Q: What is the target, and where does the binder sit?

A: The target is an ABM domain-containing protein from Pseudonocardia, possibly just one domain of it. The site spans helices, strands and a loop rich in proline and valine, mixing hydrophobic side chains with charged ones. All structures and changes in binding described here are computed, not measured.

Q: The target sequence is: MTTARKPDHSGKLVIAGPVHIDPRQRRAFVDAHKDLITAARAFRGCLDIAVTPDLVDPARVYLFELWESDERLQAWRAMAPVPVDVPPVVRDEVQLHRISASGSPF

The starting binder, a nanobody, is: QVQLQESGGGLVQAGGSLRLSCTVSGRTLDDDVGGWFRQAAGKGREFVAAMRAARGKTYHTDSVKGRFTISKDSAKNTMYLQMNSLKPEDTAVYYCAHAKYGYYYFLRSSYDNWGQGTQVTVSS

Structure prediction before any mutation:
Amino acid sequence: MTTARKPDHSGKLVIAGPVHIDPRQRRAFVDAHKDLITAARAFRGCLDIAVTPDLVDPARVYLFELWESDERLQAWRAMAPVPVDVPPVVRDEVQLHRISASGSPF
Amino acid sequence: QVQLQESGGGLVQAGGSLRLSCTVSGRTLDDDVGGWFRQAAGKGREFVAAMRAARGKTYHTDSVKGRFTISKDSAKNTMYLQMNSLKPEDTAVYYCAHAKYGYYYFLRSSYDNWGQGTQVTVSS
Repeated sequence: MTTARKPDHSGKLVIAGPVHIDPRQRRAFVDAHKDLITAARAFRGCLDIAVTPDLVDPARVYLFELWESDERLQAWRAMAPVPVDVPPVVRDEVQLHRISASGSPF
Repeated sequence: QVQLQESGGGLVQAGGSLRLSCTVSGRTLDDDVGGWFRQAAGKGREFVAAMRAARGKTYHTDSVKGRFTISKDSAKNTMYLQMNSLKPEDTAVYYCAHAKYGYYYFLRSSYDNWGQGTQVTVSS
């Protein structure tokens, strides 16, 4: 029997989107996230995290996080080490997405 | 449900000081993230300072470090931005912002609620 769409209680969360930085400060922006990324990858419930400079646009960095559940993300947010000395962000298009399904792409 | 009201802006000479206030209603500040952003004419809204109560730390953008200090008064549920040694380039509309969660304190997208802004004008 097919159930109605359920609340996203077991659903994974994605936080993703680009930010834009002065190109001359992009490396410093990315490097400021080393401790955050290291700690997040060791935290139960973080399935992936990345802060990635864009190959084509030198001002662009892509932020990505994949979380097992809302509860694990909230626990992380309470204790996460935060980046310091972060260069100014000129544009921010990061969003939270709730995953309805996951599976092999092929 | 969370509402923010800024006050304390105005005209000040270069080298002077101002203290901005942000009164929060609908939620206490104790476990939340509070921030200040500013928007100069013709520019985007940029990060100025933030505080995270759960971590006991404050953060400031480089251009204001040593001159601006974010703080709070929990009894009044009010956040402050003390601005010293003001420069003409600090001229902007200043916004306070609030989020229940967020470690990307420097991103506008981390904040759920915003005040309406208060103008700070620094004359040379």

How should I read the positions?

A: Numbering is sequential along each chain, with no antibody scheme. Most of the binder's contacts come from its CDR3 loop, between Tyr101 and Ser109. Each design mutates the running best, initially the starting nanobody.

Q: The binder's Ser109, in CDR3, hydrogen-bonds to the target's Asp92 through both backbone and side chain, and touches Val94. Is serine 109 to glycine likely to harm binding?

A: Yes, likely very harmful, and no reliable pose emerges. Glycine removes the hydroxyl and adds flexibility, either of which could loosen the hold on Asp92.

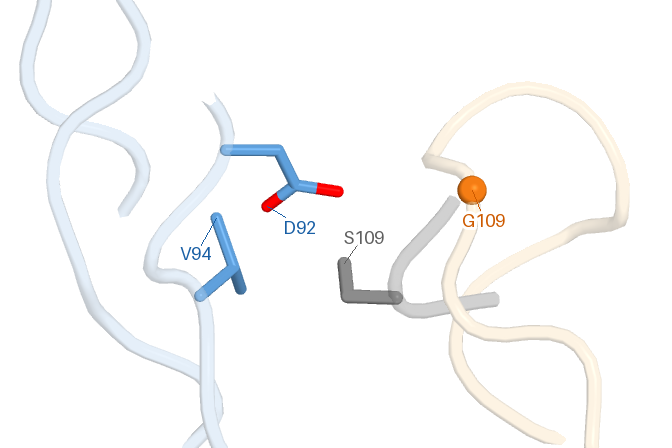
Serine 109 to glycine, overlaid on the earlier pose near the target's Asp92 and Val94, with the old side chain gray, the new residue orange and target residues blue. Throughout, dashed lines are the polar contacts of just the one model drawn; the description keeps to bonds found in a majority of the models.

Q: Tyr105, also in CDR3, rests against the target's Val82 and Pro83 and hydrogen-bonds to the Pro83 backbone. Before I order tyrosine 105 to serine, does it hurt?

A: Yes, predicted binding suffers badly, and the binder's placement becomes uncertain. Serine keeps a hydroxyl but probably cannot reach as far or cover that hydrophobic loop.

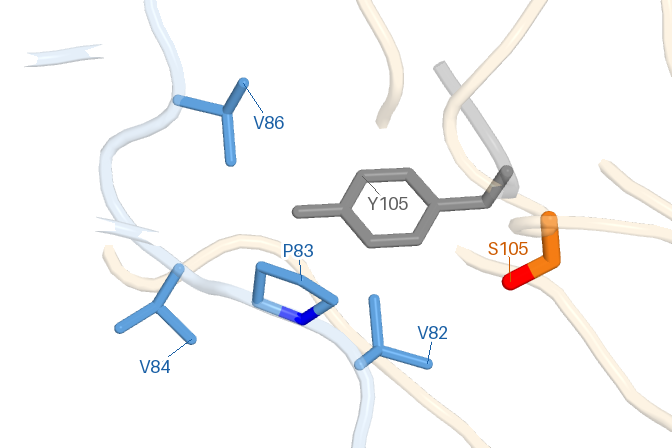
Tyrosine 105 to serine, beside the target's Val82, Pro83, Val84 and Val86.

Q: Tyr101 touches the target's Gln74 and Arg77, hydrogen-bonding to the former, while Ser109 holds Asp92. Would tyrosine 101 to lysine with serine 109 to tyrosine beat the running best?

A: Probably not; it is predicted to fall short. Lys101 touches only Ala78, and Tyr109 keeps Val94 but gives up the Asp92 bonds. The binder's Arg108 gains a salt bridge to Asp92, apparently too little compensation.

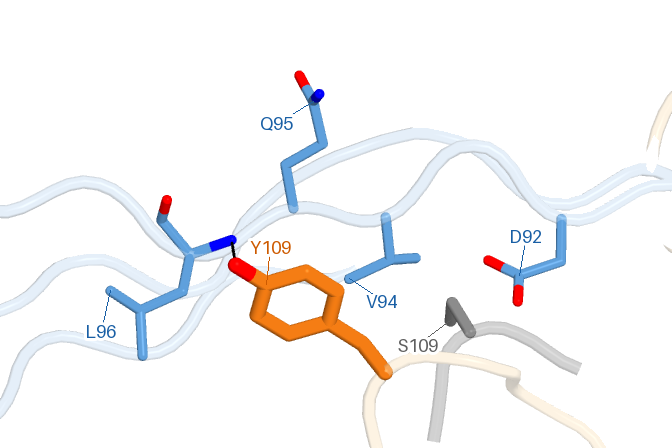
Serine 109 to tyrosine, near the target's Asp92, Val94, Gln95 and Leu96.

Q: Tyr104 lies against the target's His33, Leu36 and Leu63. Would tyrosine 104 to arginine, again with tyrosine 101 to lysine, hurt the binder's grip?

A: Yes, it is expected to weaken binding. Arg104 keeps Leu63 and forms a salt bridge with Glu65 but leaves His33 and Leu36, while Lys101 loses Gln74. A charge may be a poor trade for a ring here, though either mutation could be responsible.

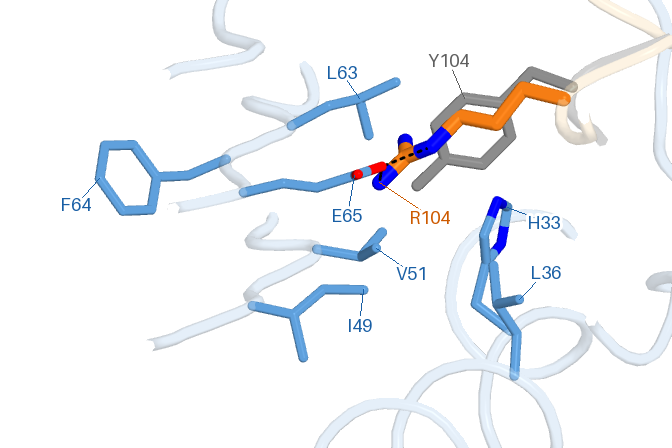
Tyrosine 104 to arginine, among the target's His33, Leu36, Leu63 and Glu65.

Q: Arg55, in CDR2, only grazes the target's Ala78, and Leu107, in CDR3, nestles against Val19, Val89 and Asp92. Should I prioritize arginine 55 to phenylalanine with leucine 107 to tyrosine?

A: No, predicted binding falls steeply, with no dependable pose. Tyrosine may be too bulky for the space between those valines, but its effect is not isolated.

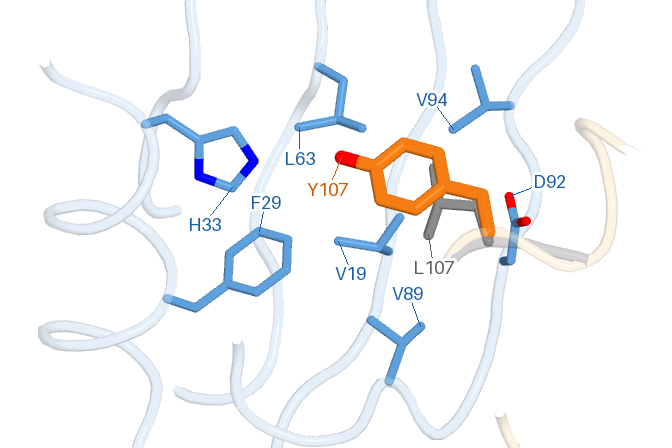
Leucine 107 to tyrosine, overlaid on the earlier pose near the target's Val19, Val89 and Asp92.

Q: Back to Tyr105, on the target's Val82 and Pro83. Is tyrosine 105 to histidine likely to be harmful?

A: Yes, likely harmful, though less so than serine. His105 keeps Val82 but loses both the packing and the hydrogen bond at Pro83, presumably because it is shorter.

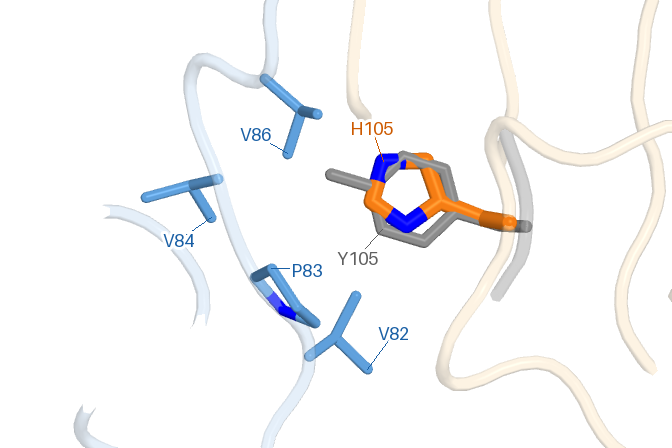
Tyrosine 105 to histidine, beside the target's Val82, Pro83, Val84 and Val86.

Q: Lys100, in CDR3, has no lasting contact with the target, and Tyr101 meets Gln74 and Arg77. Before I order lysine 100 to glutamate with tyrosine 101 to asparagine, does the pair hurt?

A: No, it is predicted to help, and this becomes the running best. Glu100 makes no lasting contact either, and Asn101 touches just Arg77. The binder's Arg55, however, now hydrogen-bonds to the backbone of the target's Ala78 and Met79. The pair may let CDR2 settle closer, though neither mutation can take the credit alone.

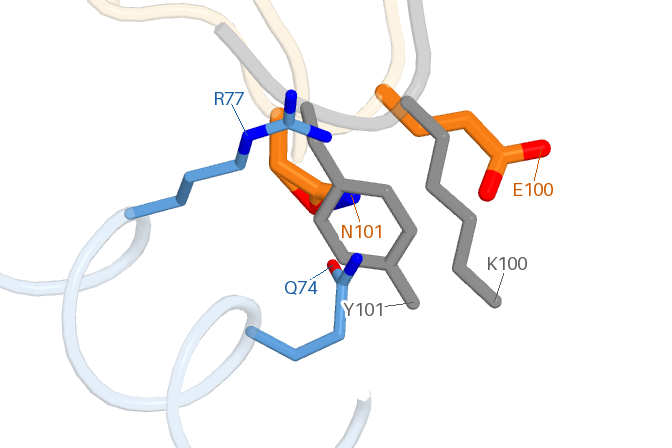
Tyrosine 101 to asparagine and lysine 100 to glutamate, with the target's Gln74 and Arg77.

Q: Tyr59, in CDR2, now touches the target's Val82 and Val84, and Tyr105 still holds Val82 and Pro83. Would tyrosine 59 to serine with tyrosine 105 to valine beat the running best?

A: Probably not; the prediction has it behind. Ser59 merely brushes the target's loop, Val105 keeps only Val82, and the binder's Arg108 and Ser109 lose their backbone bonds to Asp92. Two smaller side chains probably leave that loop poorly covered.

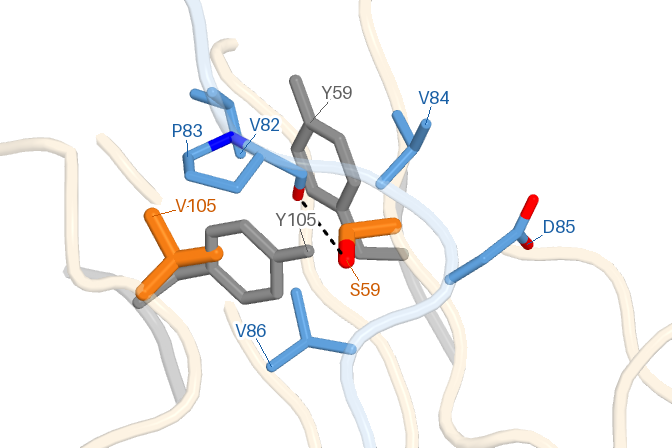
Tyrosine 105 to valine and tyrosine 59 to serine, along the target's loop from Val82 to Val86.

Q: Asn101 touches the target's Arg77, and Ser109 hydrogen-bonds to Asp92. Would asparagine 101 to aspartate with serine 109 to aspartate hurt the grip?

A: Yes, modelled binding weakens greatly. Neither aspartate keeps a stable contact, and the binder's Arg55 loses its hold on Met79 and Ala80. Repulsion between Asp109 and the target's Asp92 is a plausible contributor.

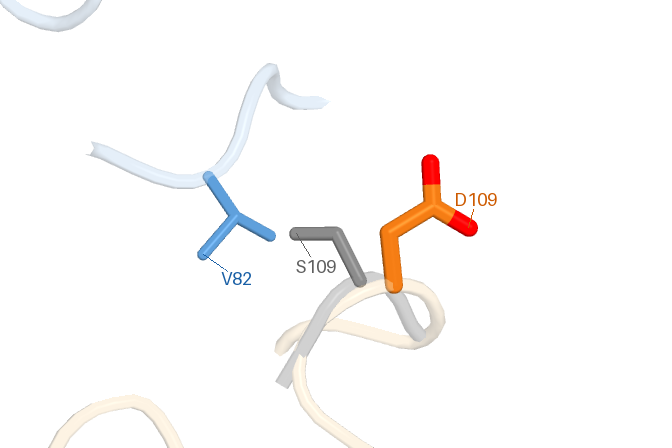
Serine 109 to aspartate, with the earlier binder overlaid on the new pose and the target's Val82 drawn.

Q: In the running best, Tyr104 touches the target's Leu36 and Leu63 and hydrogen-bonds to Glu65, while Asn101 is on Arg77. Should I prioritize tyrosine 104 to phenylalanine with asparagine 101 to serine?

A: No, expected binding drops sharply, and the pose is unreliable. Phenylalanine lacks the hydroxyl that reaches Glu65, which may matter, but the serine could also be to blame.

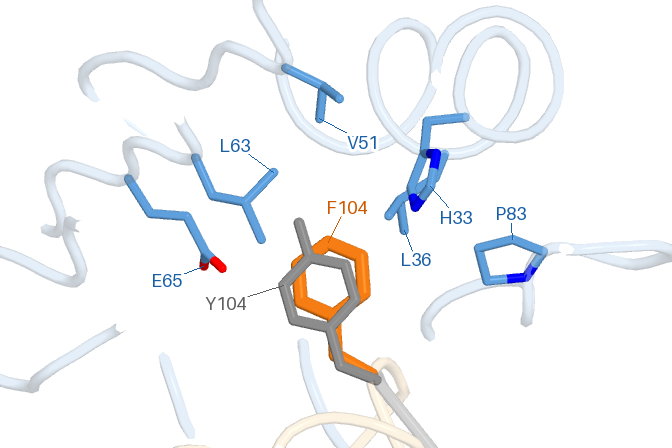
Tyrosine 104 to phenylalanine, among the target's His33, Leu36, Leu63 and Glu65.

Q: Arg108, in CDR3, makes a backbone hydrogen bond to the target's Asp92. Is arginine 108 to proline likely to be harmful?

A: No, likely beneficial, and it joins the running best. Pro108 leans on Asp92 in place of that bond, and other contacts disappear, including the bond from the binder's Tyr104 to Glu65. The contacts do not explain the gain; proline may stiffen CDR3 in a useful shape.

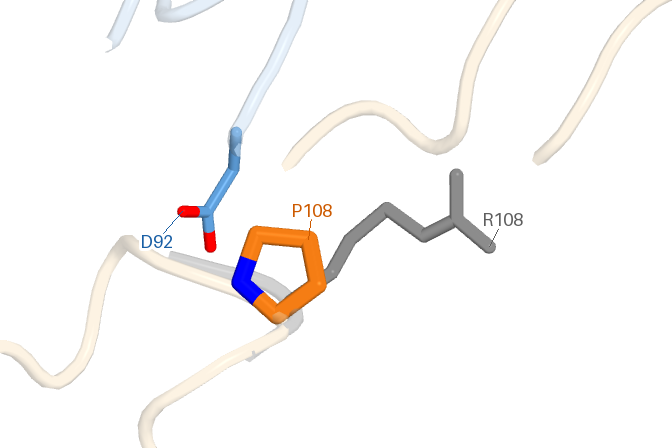
Arginine 108 to proline, beside the target's Asp92.

Q: Tyr104 now sits against the target's His33, Leu36 and Leu63, with Asn101 still on Arg77. Before I order tyrosine 104 to tryptophan with asparagine 101 to isoleucine, does it hurt?

A: Yes, computed binding suffers greatly. Trp104 keeps His33 and Leu63 and hydrogen-bonds to Glu65 but loses Leu36, while Ile101 hardly reaches Arg77. The larger ring may fit poorly, though these changes do not readily explain so large a drop.

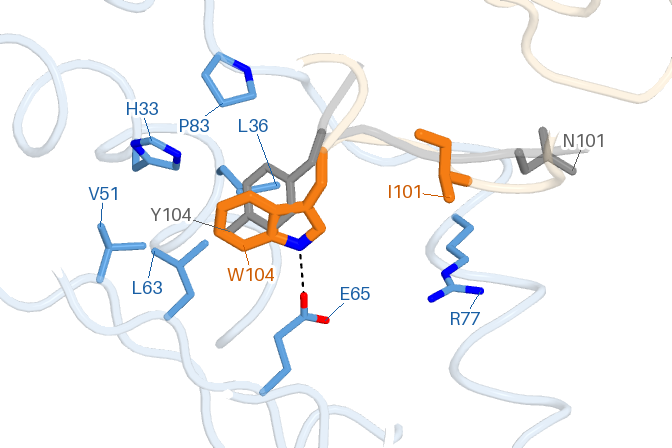
Tyrosine 104 to tryptophan and asparagine 101 to isoleucine, with the target's His33, Leu36, Leu63, Glu65 and Arg77.

Q: Arg55 bonds to the backbone of the target's Ala78 and Ala80 and touches Met79. Tyr105 rests on Val82 and bonds to Pro83. Would arginine 55 to isoleucine with tyrosine 105 to tryptophan beat the running best?

A: Probably not; it is predicted to fall far short, without a trustworthy pose. Isoleucine's side chain cannot hydrogen-bond and tryptophan lacks tyrosine's hydroxyl, so two anchors may go at once.

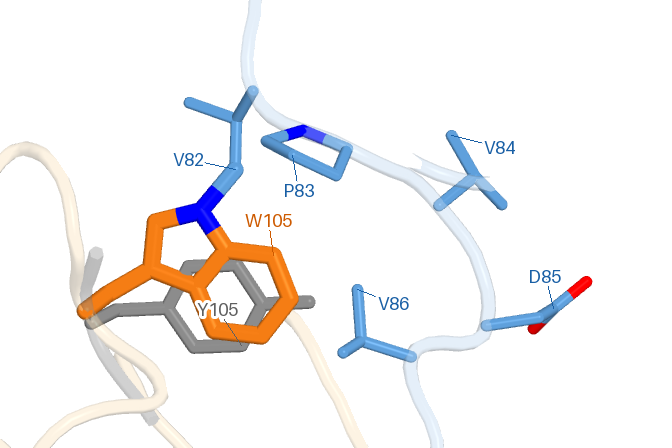
Tyrosine 105 to tryptophan, along the target's loop from Val82 to Val86.

Q: Phe106, in CDR3, sits among the target's Phe29, Pro83, Val86 and Val89, and Asn101 touches Arg77. Would phenylalanine 106 to glutamine with asparagine 101 to tyrosine hurt the grip?

A: Yes, predicted binding is much weaker. Tyr101 touches Arg77 and Ala78, while Gln106 keeps the valines but loses Phe29 and Pro83. A flexible polar side chain probably suits this hydrophobic pocket poorly, although undoing the earlier mutation at 101 may also cost something.

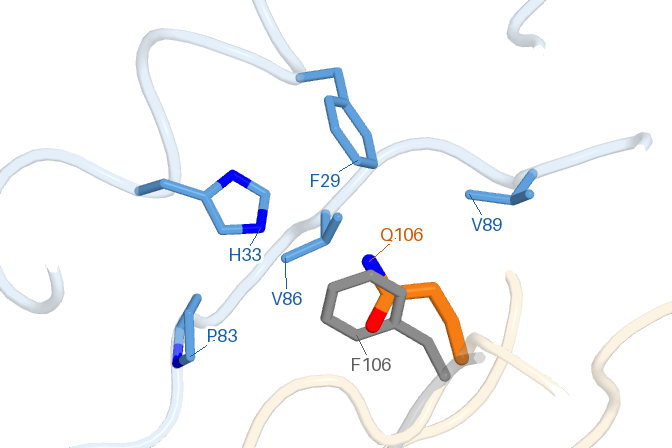
Phenylalanine 106 to glutamine, among the target's Phe29, His33, Pro83, Val86 and Val89.

Q: Gly102, in CDR3, just skims the target's Arg77, and Phe106 occupies that pocket. Should I prioritize glycine 102 to leucine with phenylalanine 106 to tyrosine?

A: Yes, predicted binding rises, and both enter the running best. Leu102 only brushes Arg77 and Val82. Tyr106 loses Val89 but keeps Phe29, Pro83 and Val86 and adds a hydrogen bond to His33, while the binder's Tyr104 regains its bond to Glu65. Keeping the ring and adding a polar link may be what helps, but leucine's share is unknown.

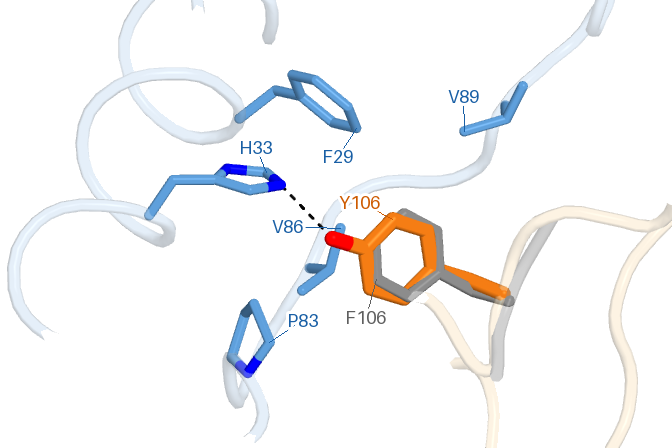
Phenylalanine 106 to tyrosine, among the target's Phe29, His33, Pro83, Val86 and Val89.

Q: Tyr104 contacts the target's His33, Leu36, Leu63 and Glu65, and Leu107 contacts Val19, Val89 and Asp92. Is tyrosine 104 to asparagine with leucine 107 to tryptophan likely to be harmful?

A: Yes, likely very harmful, and where the binder sits is left in doubt. Asparagine may underfill one space while tryptophan crowds the other.

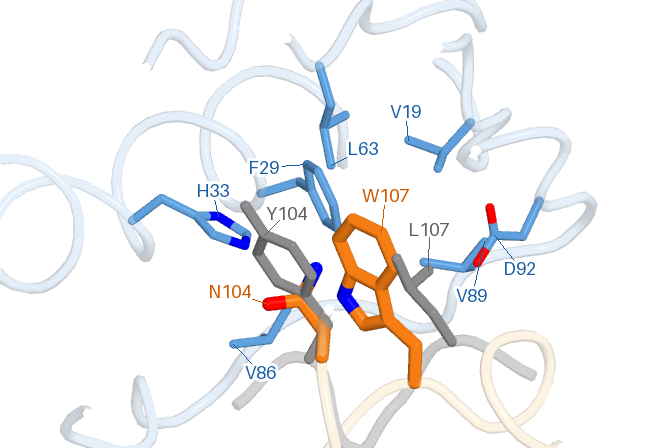
Leucine 107 to tryptophan and tyrosine 104 to asparagine, with the target's Val19, His33, Leu63, Val89 and Asp92.

Q: Which design is best overall?

A: The one carrying Glu100, Asn101, Leu102, Tyr106 and Pro108. It is predicted to bind far better than the start, with a confidently modelled interface.

Its sequence is: QVQLQESGGGLVQAGGSLRLSCTVSGRTLDDDVGGWFRQAAGKGREFVAAMRAARGKTYHTDSVKGRFTISKDSAKNTMYLQMNSLKPEDTAVYYCAHAENLYYYYLPSSYDNWGQGTQVTVSS

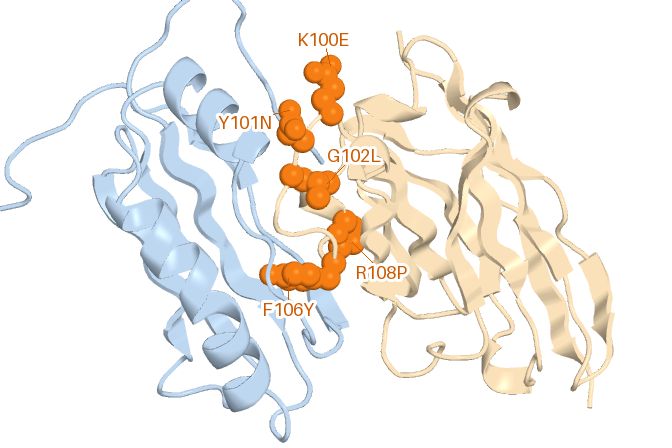
The final complex, with the target pale blue, the binder pale orange and the side chains that differ from the start as orange spheres.

Q: What does this target want from a binder?

A: The predictions favor a row of CDR3 tyrosines that combine packing with hydrogen bonds. Tyr103, never mutated here, spans the target's Leu36, Trp76, Arg77 and Ala80 and bonds to Glu65. Tyr104 covers His33, Leu36 and Leu63 and also reaches Glu65. Tyr105 lies on Val82 and bonds to the Pro83 backbone, while Tyr106 meets Phe29, Pro83 and Val86 and bonds to His33.

Beyond that row, they favor leucine at 107 against the target's Val19 and Val89, proline at 108, and a small hydroxyl side chain at 109 for Asp92. Glu100 with Asn101 is favored as a pair, and Leu102 only in company with Tyr106.

They argue against replacing Tyr104, Tyr105 or Ser109, putting a bulky ring at 107, or losing the ring at 106, though much of that evidence comes from paired mutations. A new salt bridge or hydrogen bond does not by itself mean better predicted binding, particularly when packing is lost with it.